# Designing a minibinder against a nuclear transport factor 2 family protein

The target is a nuclear transport factor 2 family protein from Planctomycetota.

Target sequence: MATQVDTKIAEAQIHHLMDDWARAARDKDIDGIMACYTPDIVSFDMIPPLQYVGAEAYRKDWQMGFEMCQEAGDFETRDETLAVGADVAFCHRLNRMSGTDEEGNAFDCWVRWTQCFKKVHGKWLIAHEHISVPLDMQTNQALTDLKP

Starting binder: GKAKIRERLLARVRRLLRKLRRVLREHGPDSPEGAEARERQELARNFAYKVMLLNPSDDPPAVIAELAEP

This is the structural model for those sequences.
Amino acid sequence: MATQVDTKIAEAQIHHLMDDWARAARDKDIDGIMACYTPDIVSFDMIPPLQYVGAEAYRKDWQMGFEMCQEAGDFETRDETLAVGADVAFCHRLNRMSGTDEEGNAFDCWVRWTQCFKKVHGKWLIAHEHISVPLDMQTNQALTDLKP
Amino acid sequence: GKAKIRERLLARVRRLLRKLRRVLREHGPDSPEGAEARERQELARNFAYKVMLLNPSDDPPAVIAELAEP
Repeated sequence: MATQVDTKIAEAQIHHLMDDWARAARDKDIDGIMACYTPDIVSFDMIPPLQYVGAEAYRKDWQMGFEMCQEAGDFETRDETLAVGADVAFCHRLNRMSGTDEEGNAFDCWVRWTQCFKKVHGKWLIAHEHISVPLDMQTNQALTDLKP
Repeated sequence: GKAKIRERLLARVRRLLRKLRRVLREHGPDSPEGAEARERQELARNFAYKVMLLNPSDDPPAVIAELAEP
């Protein structure tokens, strides 16, 4: 059973991991971001395929995104909740993905981002993540313009 | 804004898809180079579909059909 001190230590470790993940994403650091995941990560993205199974497959998806998205962007986080057990944890939040095009025009999109963590050999890693946007019930289209 | 970002990202995807089609023509679909090119085409198409999801175009079915061409 985890104590209050153990829970606070785990929270700090998981927040450090999420900071490393966000930094690697901003820097397009493929080795840095993949180091945050378990080898058997399962990921649910907003589009096909239905899932990515394993870090080897998921690396290819991240690498394609980094290759295509060369512009600087930012991650802003709102409504973060972290729940921590002894050897598993989960976090859900809203992330604003934003940037500026070559002409200086700003853009943004808010998405729902869930990350689930496992403690493996004393180290917290991301074992699952799920990224989504809601659907419009009348049009059956994704809603990418909602804001917190 | 979003439309201009969409068009730039789609242009990058189209360039990569053209390059990969040349690889397939040169090496054939059953070669190691061809198999890798097909895998990369699928990744690039999926990236473009995400771009269009987040930044809808005026005619999404036409763009999707174009990107799916072998």

All structures and binding outcomes here are computed predictions, not measurements.

## 1. K to E at position 50

Q: Binder K50, in helix 2, forms a salt bridge with target D45 and lies against M46 and I47. What does reversing its charge do?

A: The mutant is predicted to bind worse than the starting design, which remains the current lead. E50 still touches M46 and I47, but now sits near a like charge, so D45 probably repels it.

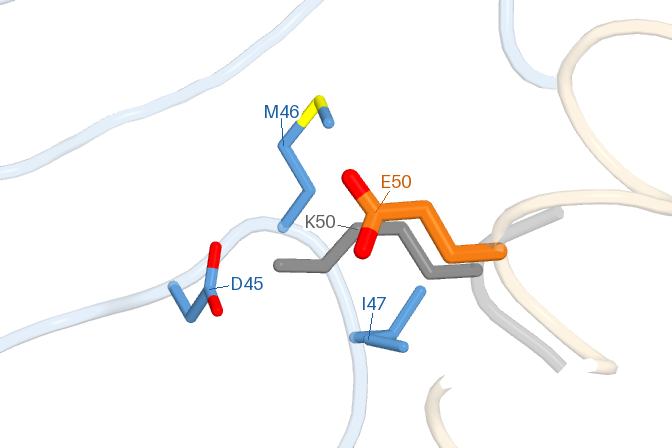
K to E at position 50 near target D45, M46 and I47, with the old side chain gray, the new one orange and target residues blue. The close-ups each come from a single predicted structure, whose polar contacts are dashed; the text goes by what most predictions agree on, which may be fewer bonds.

## 2. G to P at position 1

Q: The binder's first residue hydrogen-bonds through its backbone to target D101. How does rigid proline fare here?

A: Predicted affinity is about the same, so the lead stands. P1 rests against target N105 instead, perhaps offsetting the lost bond.

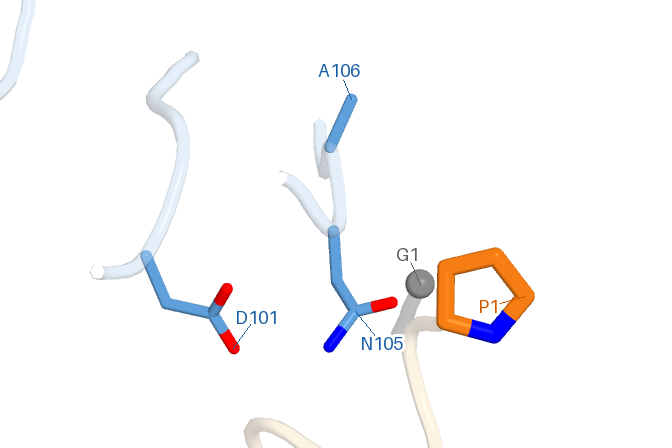
G to P at position 1, with target D101, N105 and A106.

## 3. R to L at position 40

Q: Binder R40, in helix 2, pairs with target E67. What follows when it becomes hydrophobic?

A: The predicted effect is negative, and the binder can no longer be placed reliably. Leucine cannot form the salt bridge, which likely helps position the helix.

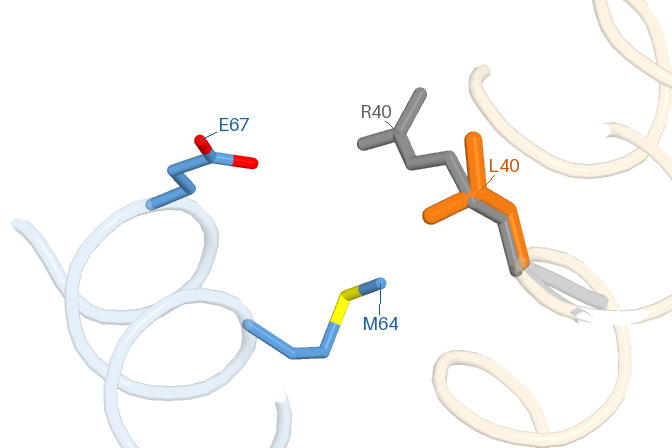
R to L at position 40, with target M64 and E67.

## 4. A to D at position 44

Q: Binder A44, in helix 2, touches target M64. What does aspartate do here?

A: The modelled interaction gets far weaker, and the pose becomes uncertain. A larger, charged group is probably a poor fit against methionine.

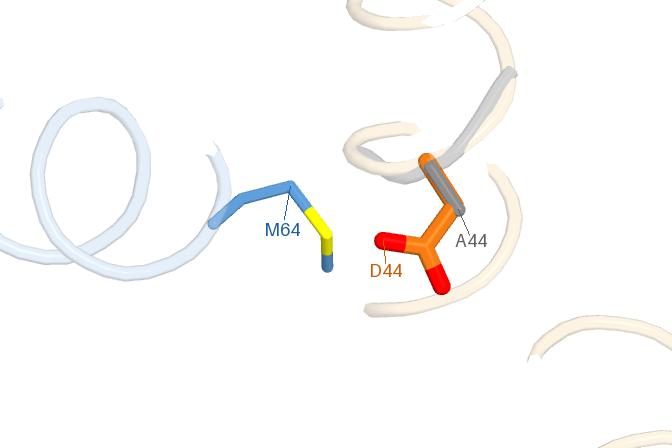
A to D at position 44 beside target M64, with the mutant overlaid on the earlier design's pose.

## 5. F to Q at position 47

Q: Binder F47, in helix 2, lies across target G65, M68 and C69. How does glutamine compare?

A: Predicted affinity is lower, with no dependable pose. Because glycine has no side chain, it leaves room that a flat, nonpolar ring likely fills better than a polar amide.

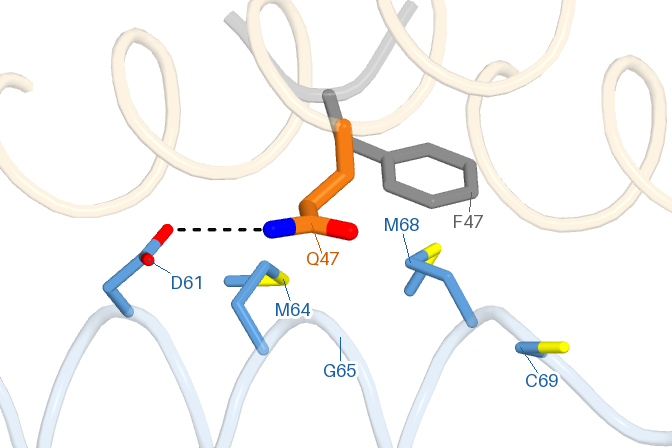
F to Q at position 47, with target D61, M64, G65, M68 and C69.

## 6. R to K at position 8

Q: Binder R8, in helix 1, forms salt bridges with target E71 and E102. Does it matter which side chain carries the charge?

A: The mutant is predicted to bind better and becomes the current lead. K8 pairs with target D101 and E103 instead, while binder G1, K4 and I5 gain contact with target N105. Some other contacts go, but lysine seems to allow a better fit against this acidic stretch.

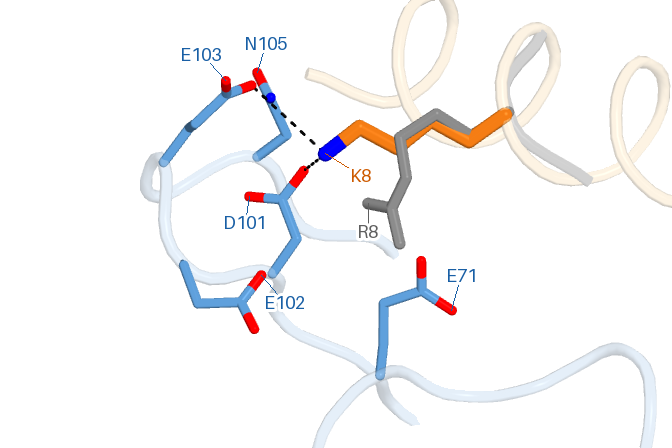
R to K at position 8, with target E71, D101, E102, E103 and N105.

## 7. G to S at position 1

Q: The backbone of binder G1 now hydrogen-bonds to target N105. What does serine change?

A: The modelled interaction gets stronger, and this mutation joins K8 in the lead. S1 makes the same bond, so its own contacts do not explain the gain. Farther away, binder V13, L53 and L54 pick up packing against target M68, A142 and M46, respectively.

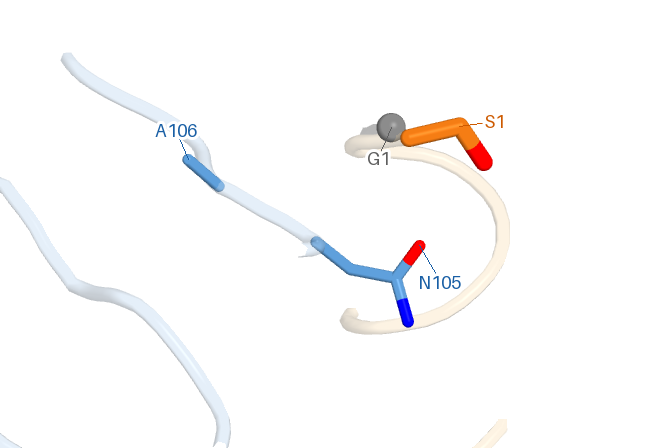
G to S at position 1, with target N105 and A106.

## 8. L to Y at position 43

Q: Binder L43, in helix 2, nestles against target K60 and M64. What happens with a larger, aromatic residue?

A: Predicted affinity is lower than the current lead's. Y43 keeps those neighbours, reaches target Y52 and D61, and hydrogen-bonds to the backbone of A57. The added contacts do not account for the loss; the ring may be an awkward fit.

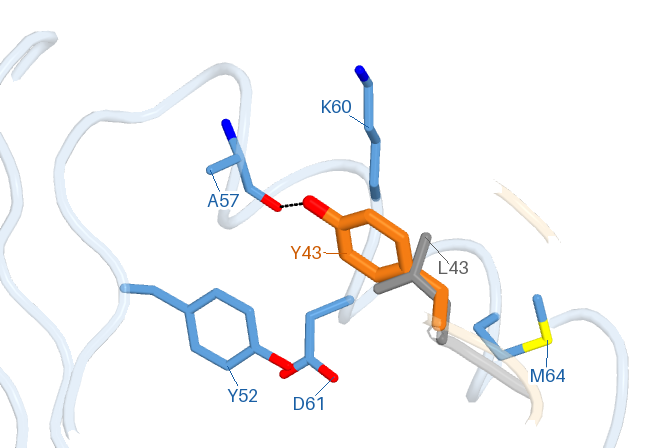
L to Y at position 43, with target Y52, A57, K60, D61 and M64.

## 9. L to A at position 43

Q: And if the same leucine, against target K60 and M64, shrinks to alanine?

A: This mutant is predicted to bind far worse, and its placement is unreliable. A methyl group probably leaves a gap. Together with tyrosine, this suggests that a medium-sized hydrophobic residue fits best.

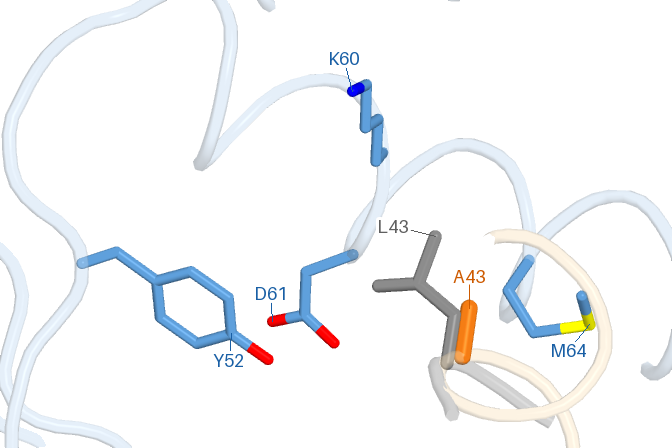
L to A at position 43, with target Y52, K60, D61 and M64.

## 10. L to Q at position 53

Q: Binder L53, late in helix 2, contacts target M46, I47 and A142. What does a polar residue of similar size do?

A: The predicted effect is strongly negative. Of those partners, Q53 keeps only A142. Binder N46 gains contact with target P48, but that apparently cannot replace the lost hydrophobic packing.

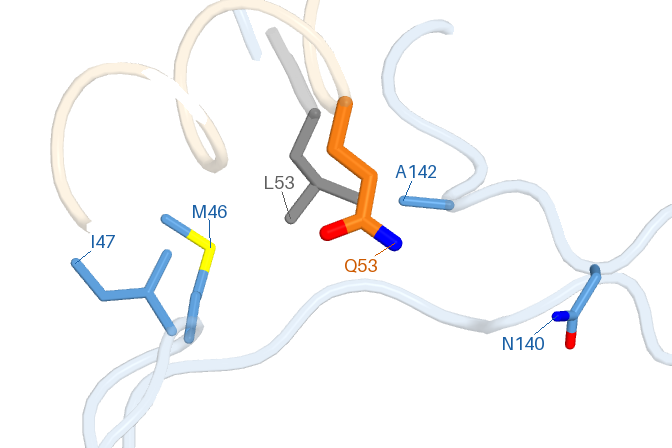
L to Q at position 53, with target M46, I47, N140 and A142.

## 11. K to R at position 8

Q: Binder K8 pairs with target D101 and E103. How does arginine fare now that S1 is present?

A: The modelled interaction gets much weaker. R8 turns to target E71, and binder S1, K4 and I5 all lose N105. This mirrors mutant 6, supporting the idea that lysine helps seat the start of helix 1.

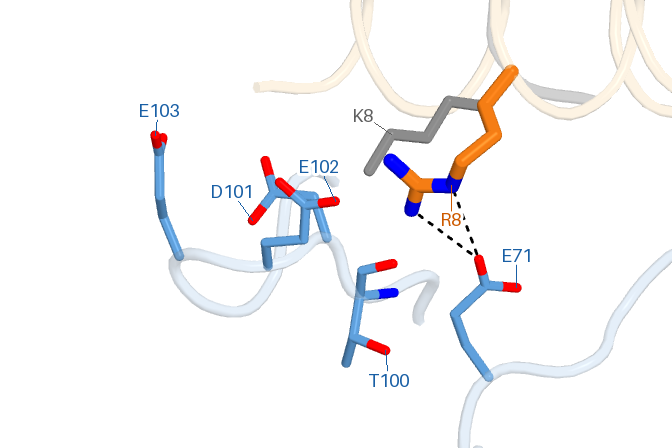
K to R at position 8, with target E71, T100, D101, E102 and E103.

## 12. K to M at position 50

Q: Binder K50 touches target M46 and I47 and pairs with D45. What does a long, uncharged chain do instead?

A: Predicted affinity is lower. M50 retains only I47. Since both removing and reversing the charge are unfavorable, the salt bridge itself probably matters.

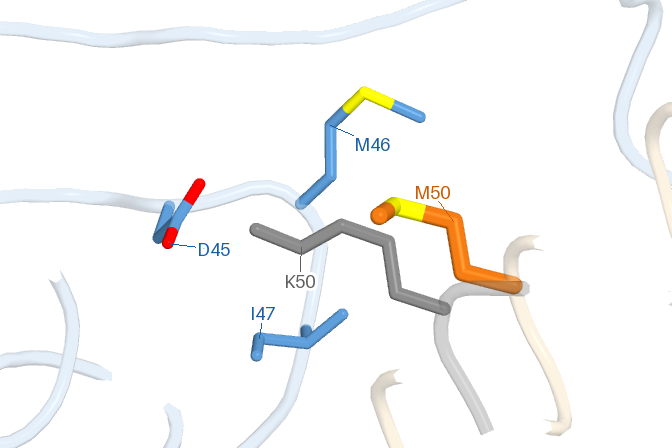
K to M at position 50, with target D45, M46 and I47.

## 13. I to T at position 5

Q: Binder I5, in helix 1, sits against target N105, A106 and F107. How does threonine, also branched, compare?

A: The mutant is predicted to bind much worse. T5 holds only F107, and binder S1 and K4 lose N105 too. Smaller and more polar, threonine likely covers this strand too poorly to anchor the helix.

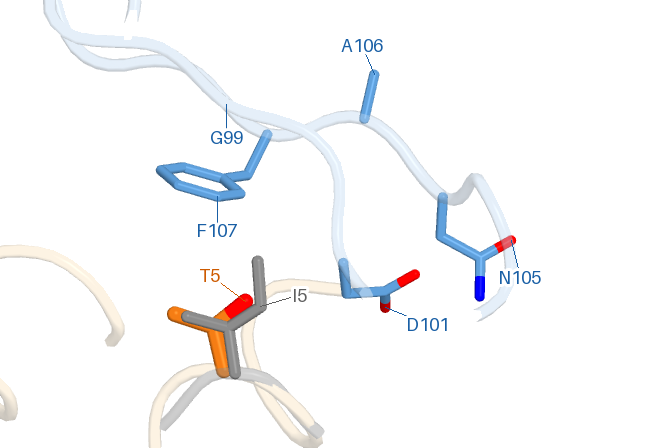
I to T at position 5, with target G99, D101, N105, A106 and F107.

## 14. K to R at position 4

Q: Binder K4, in helix 1, leans on target N105. What comes of exchanging one basic residue for another?

A: The predicted effect is large and negative. R4 only grazes target D101, while binder S1 and I5 lose N105 and K2 loses F107. Arginine's broader tip may disturb the fit along this strand.

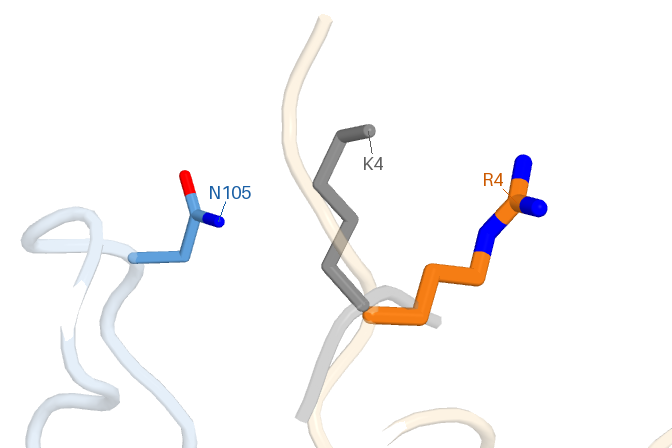
K to R at position 4, with target N105.

## 15. N to L at position 55

Q: Binder N55, in the loop after helix 2, makes no lasting contact with the target. What does leucine do there?

A: Predicted affinity is higher, and the mutation is carried forward with S1 and K8. L55 reaches target F107, probably adding useful hydrophobic burial. Binder N46 also gains a hydrogen bond to the backbone of target P48.

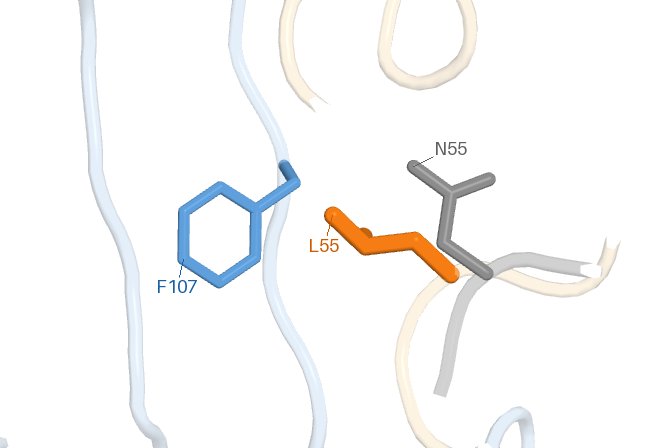
N to L at position 55, with target F107.

## 16. K to E at position 8

Q: Binder K8 still pairs with target D101 and E103. What if it turns acidic?

A: The modelled interaction gets weaker. E8 loses those salt bridges and lies near target E102, where repulsion is likely. Binder K2 and K4 also lose contacts with the neighbouring strand.

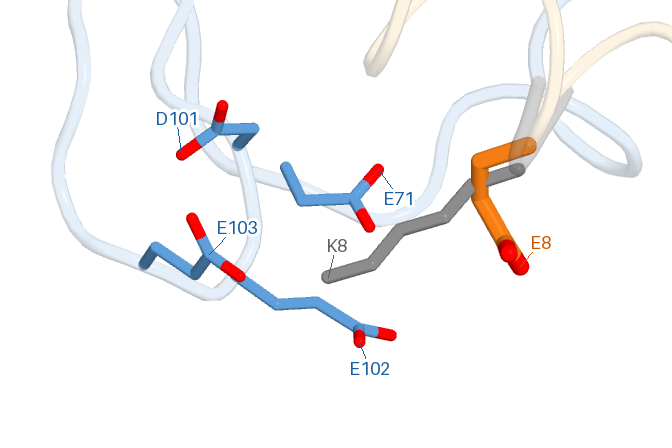
K to E at position 8, with target E71, D101, E102 and E103.

## 17. A to I at position 44

Q: Binder A44 offers target M64 just a methyl group. What does more hydrophobic bulk bring?

A: This mutant is predicted to bind far worse. I44 still touches M64, but binder L16 and L43 lose it. With aspartate also unfavorable, space seems to be the limit: a larger residue may push its neighbours off the target.

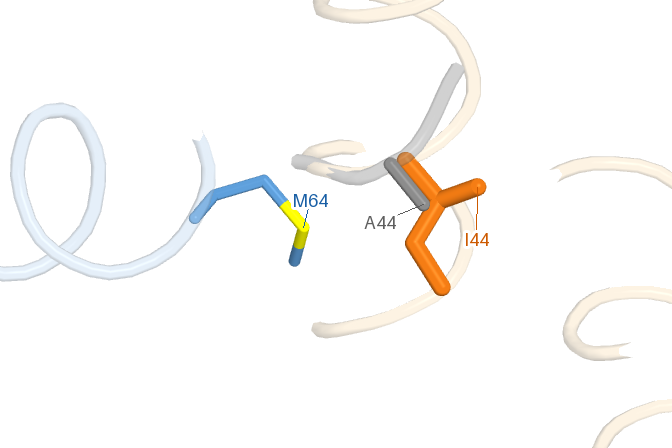
A to I at position 44, with target M64.

## 18. R to S at position 12

Q: Binder R12, in helix 1, hydrogen-bonds to the backbone of target M68, lies against M68 and Q70, and pairs with E71. How does serine do?

A: Predicted affinity is far lower, so the current lead stays. S12 merely brushes M68, and binder K2, K4 and I5 lose contacts as well. Arginine's reach and charge probably steady the whole helix.

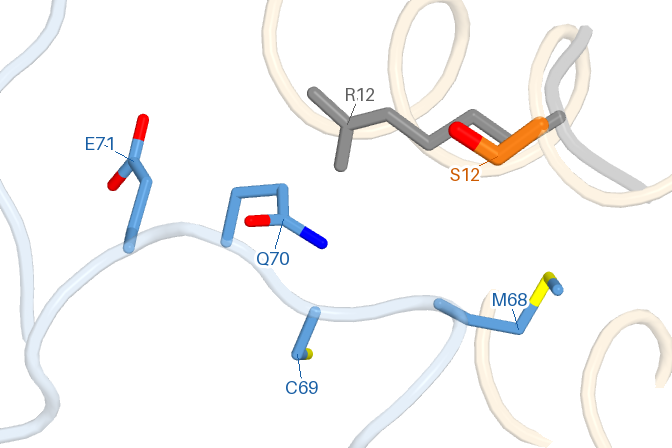
R to S at position 12, with target M68, C69, Q70 and E71.

## The final design

The best design is mutant 15, which carries G to S at position 1, R to K at position 8 and N to L at position 55. It is predicted to bind far better than the start, with a confidently modelled interface.

Final binder: SKAKIREKLLARVRRLLRKLRRVLREHGPDSPEGAEARERQELARNFAYKVMLLLPSDDPPAVIAELAEP

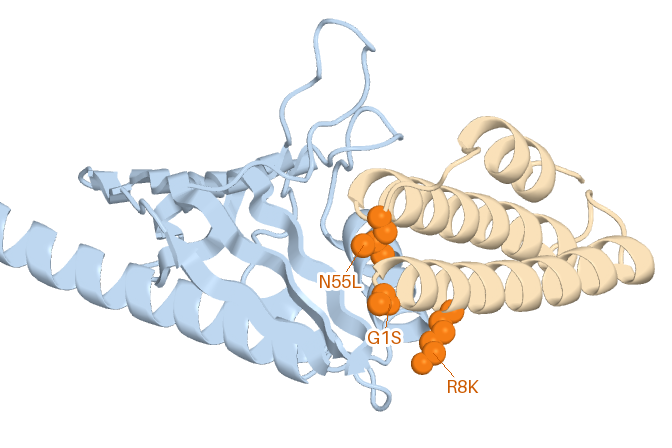
The final complex, with the target pale blue, the binder pale orange and side chains that differ from the start as orange spheres.

## What the target wants

The predictions favor closely fitted nonpolar side chains on the binder. Against the target helix bearing M64 and M68, that means leucine at 43, small alanine at 44 and phenylalanine at 47. Leucine at 53 suits target M46 and A142, while isoleucine at 5 and leucine at 55 both cover target F107.

They also favor positive binder residues facing the target's acids: K8 with D101 and E103, R12 with E71, R40 with E67, and K50 with D45. At the binder's tip, serine is preferred at 1, and lysine at 4 helps maintain contact with target N105.

In these models, the changes to avoid are removing or reversing those positive charges, putting arginine at 4 or 8, making 5, 47 or 53 polar, enlarging 44, and making 43 much larger or smaller.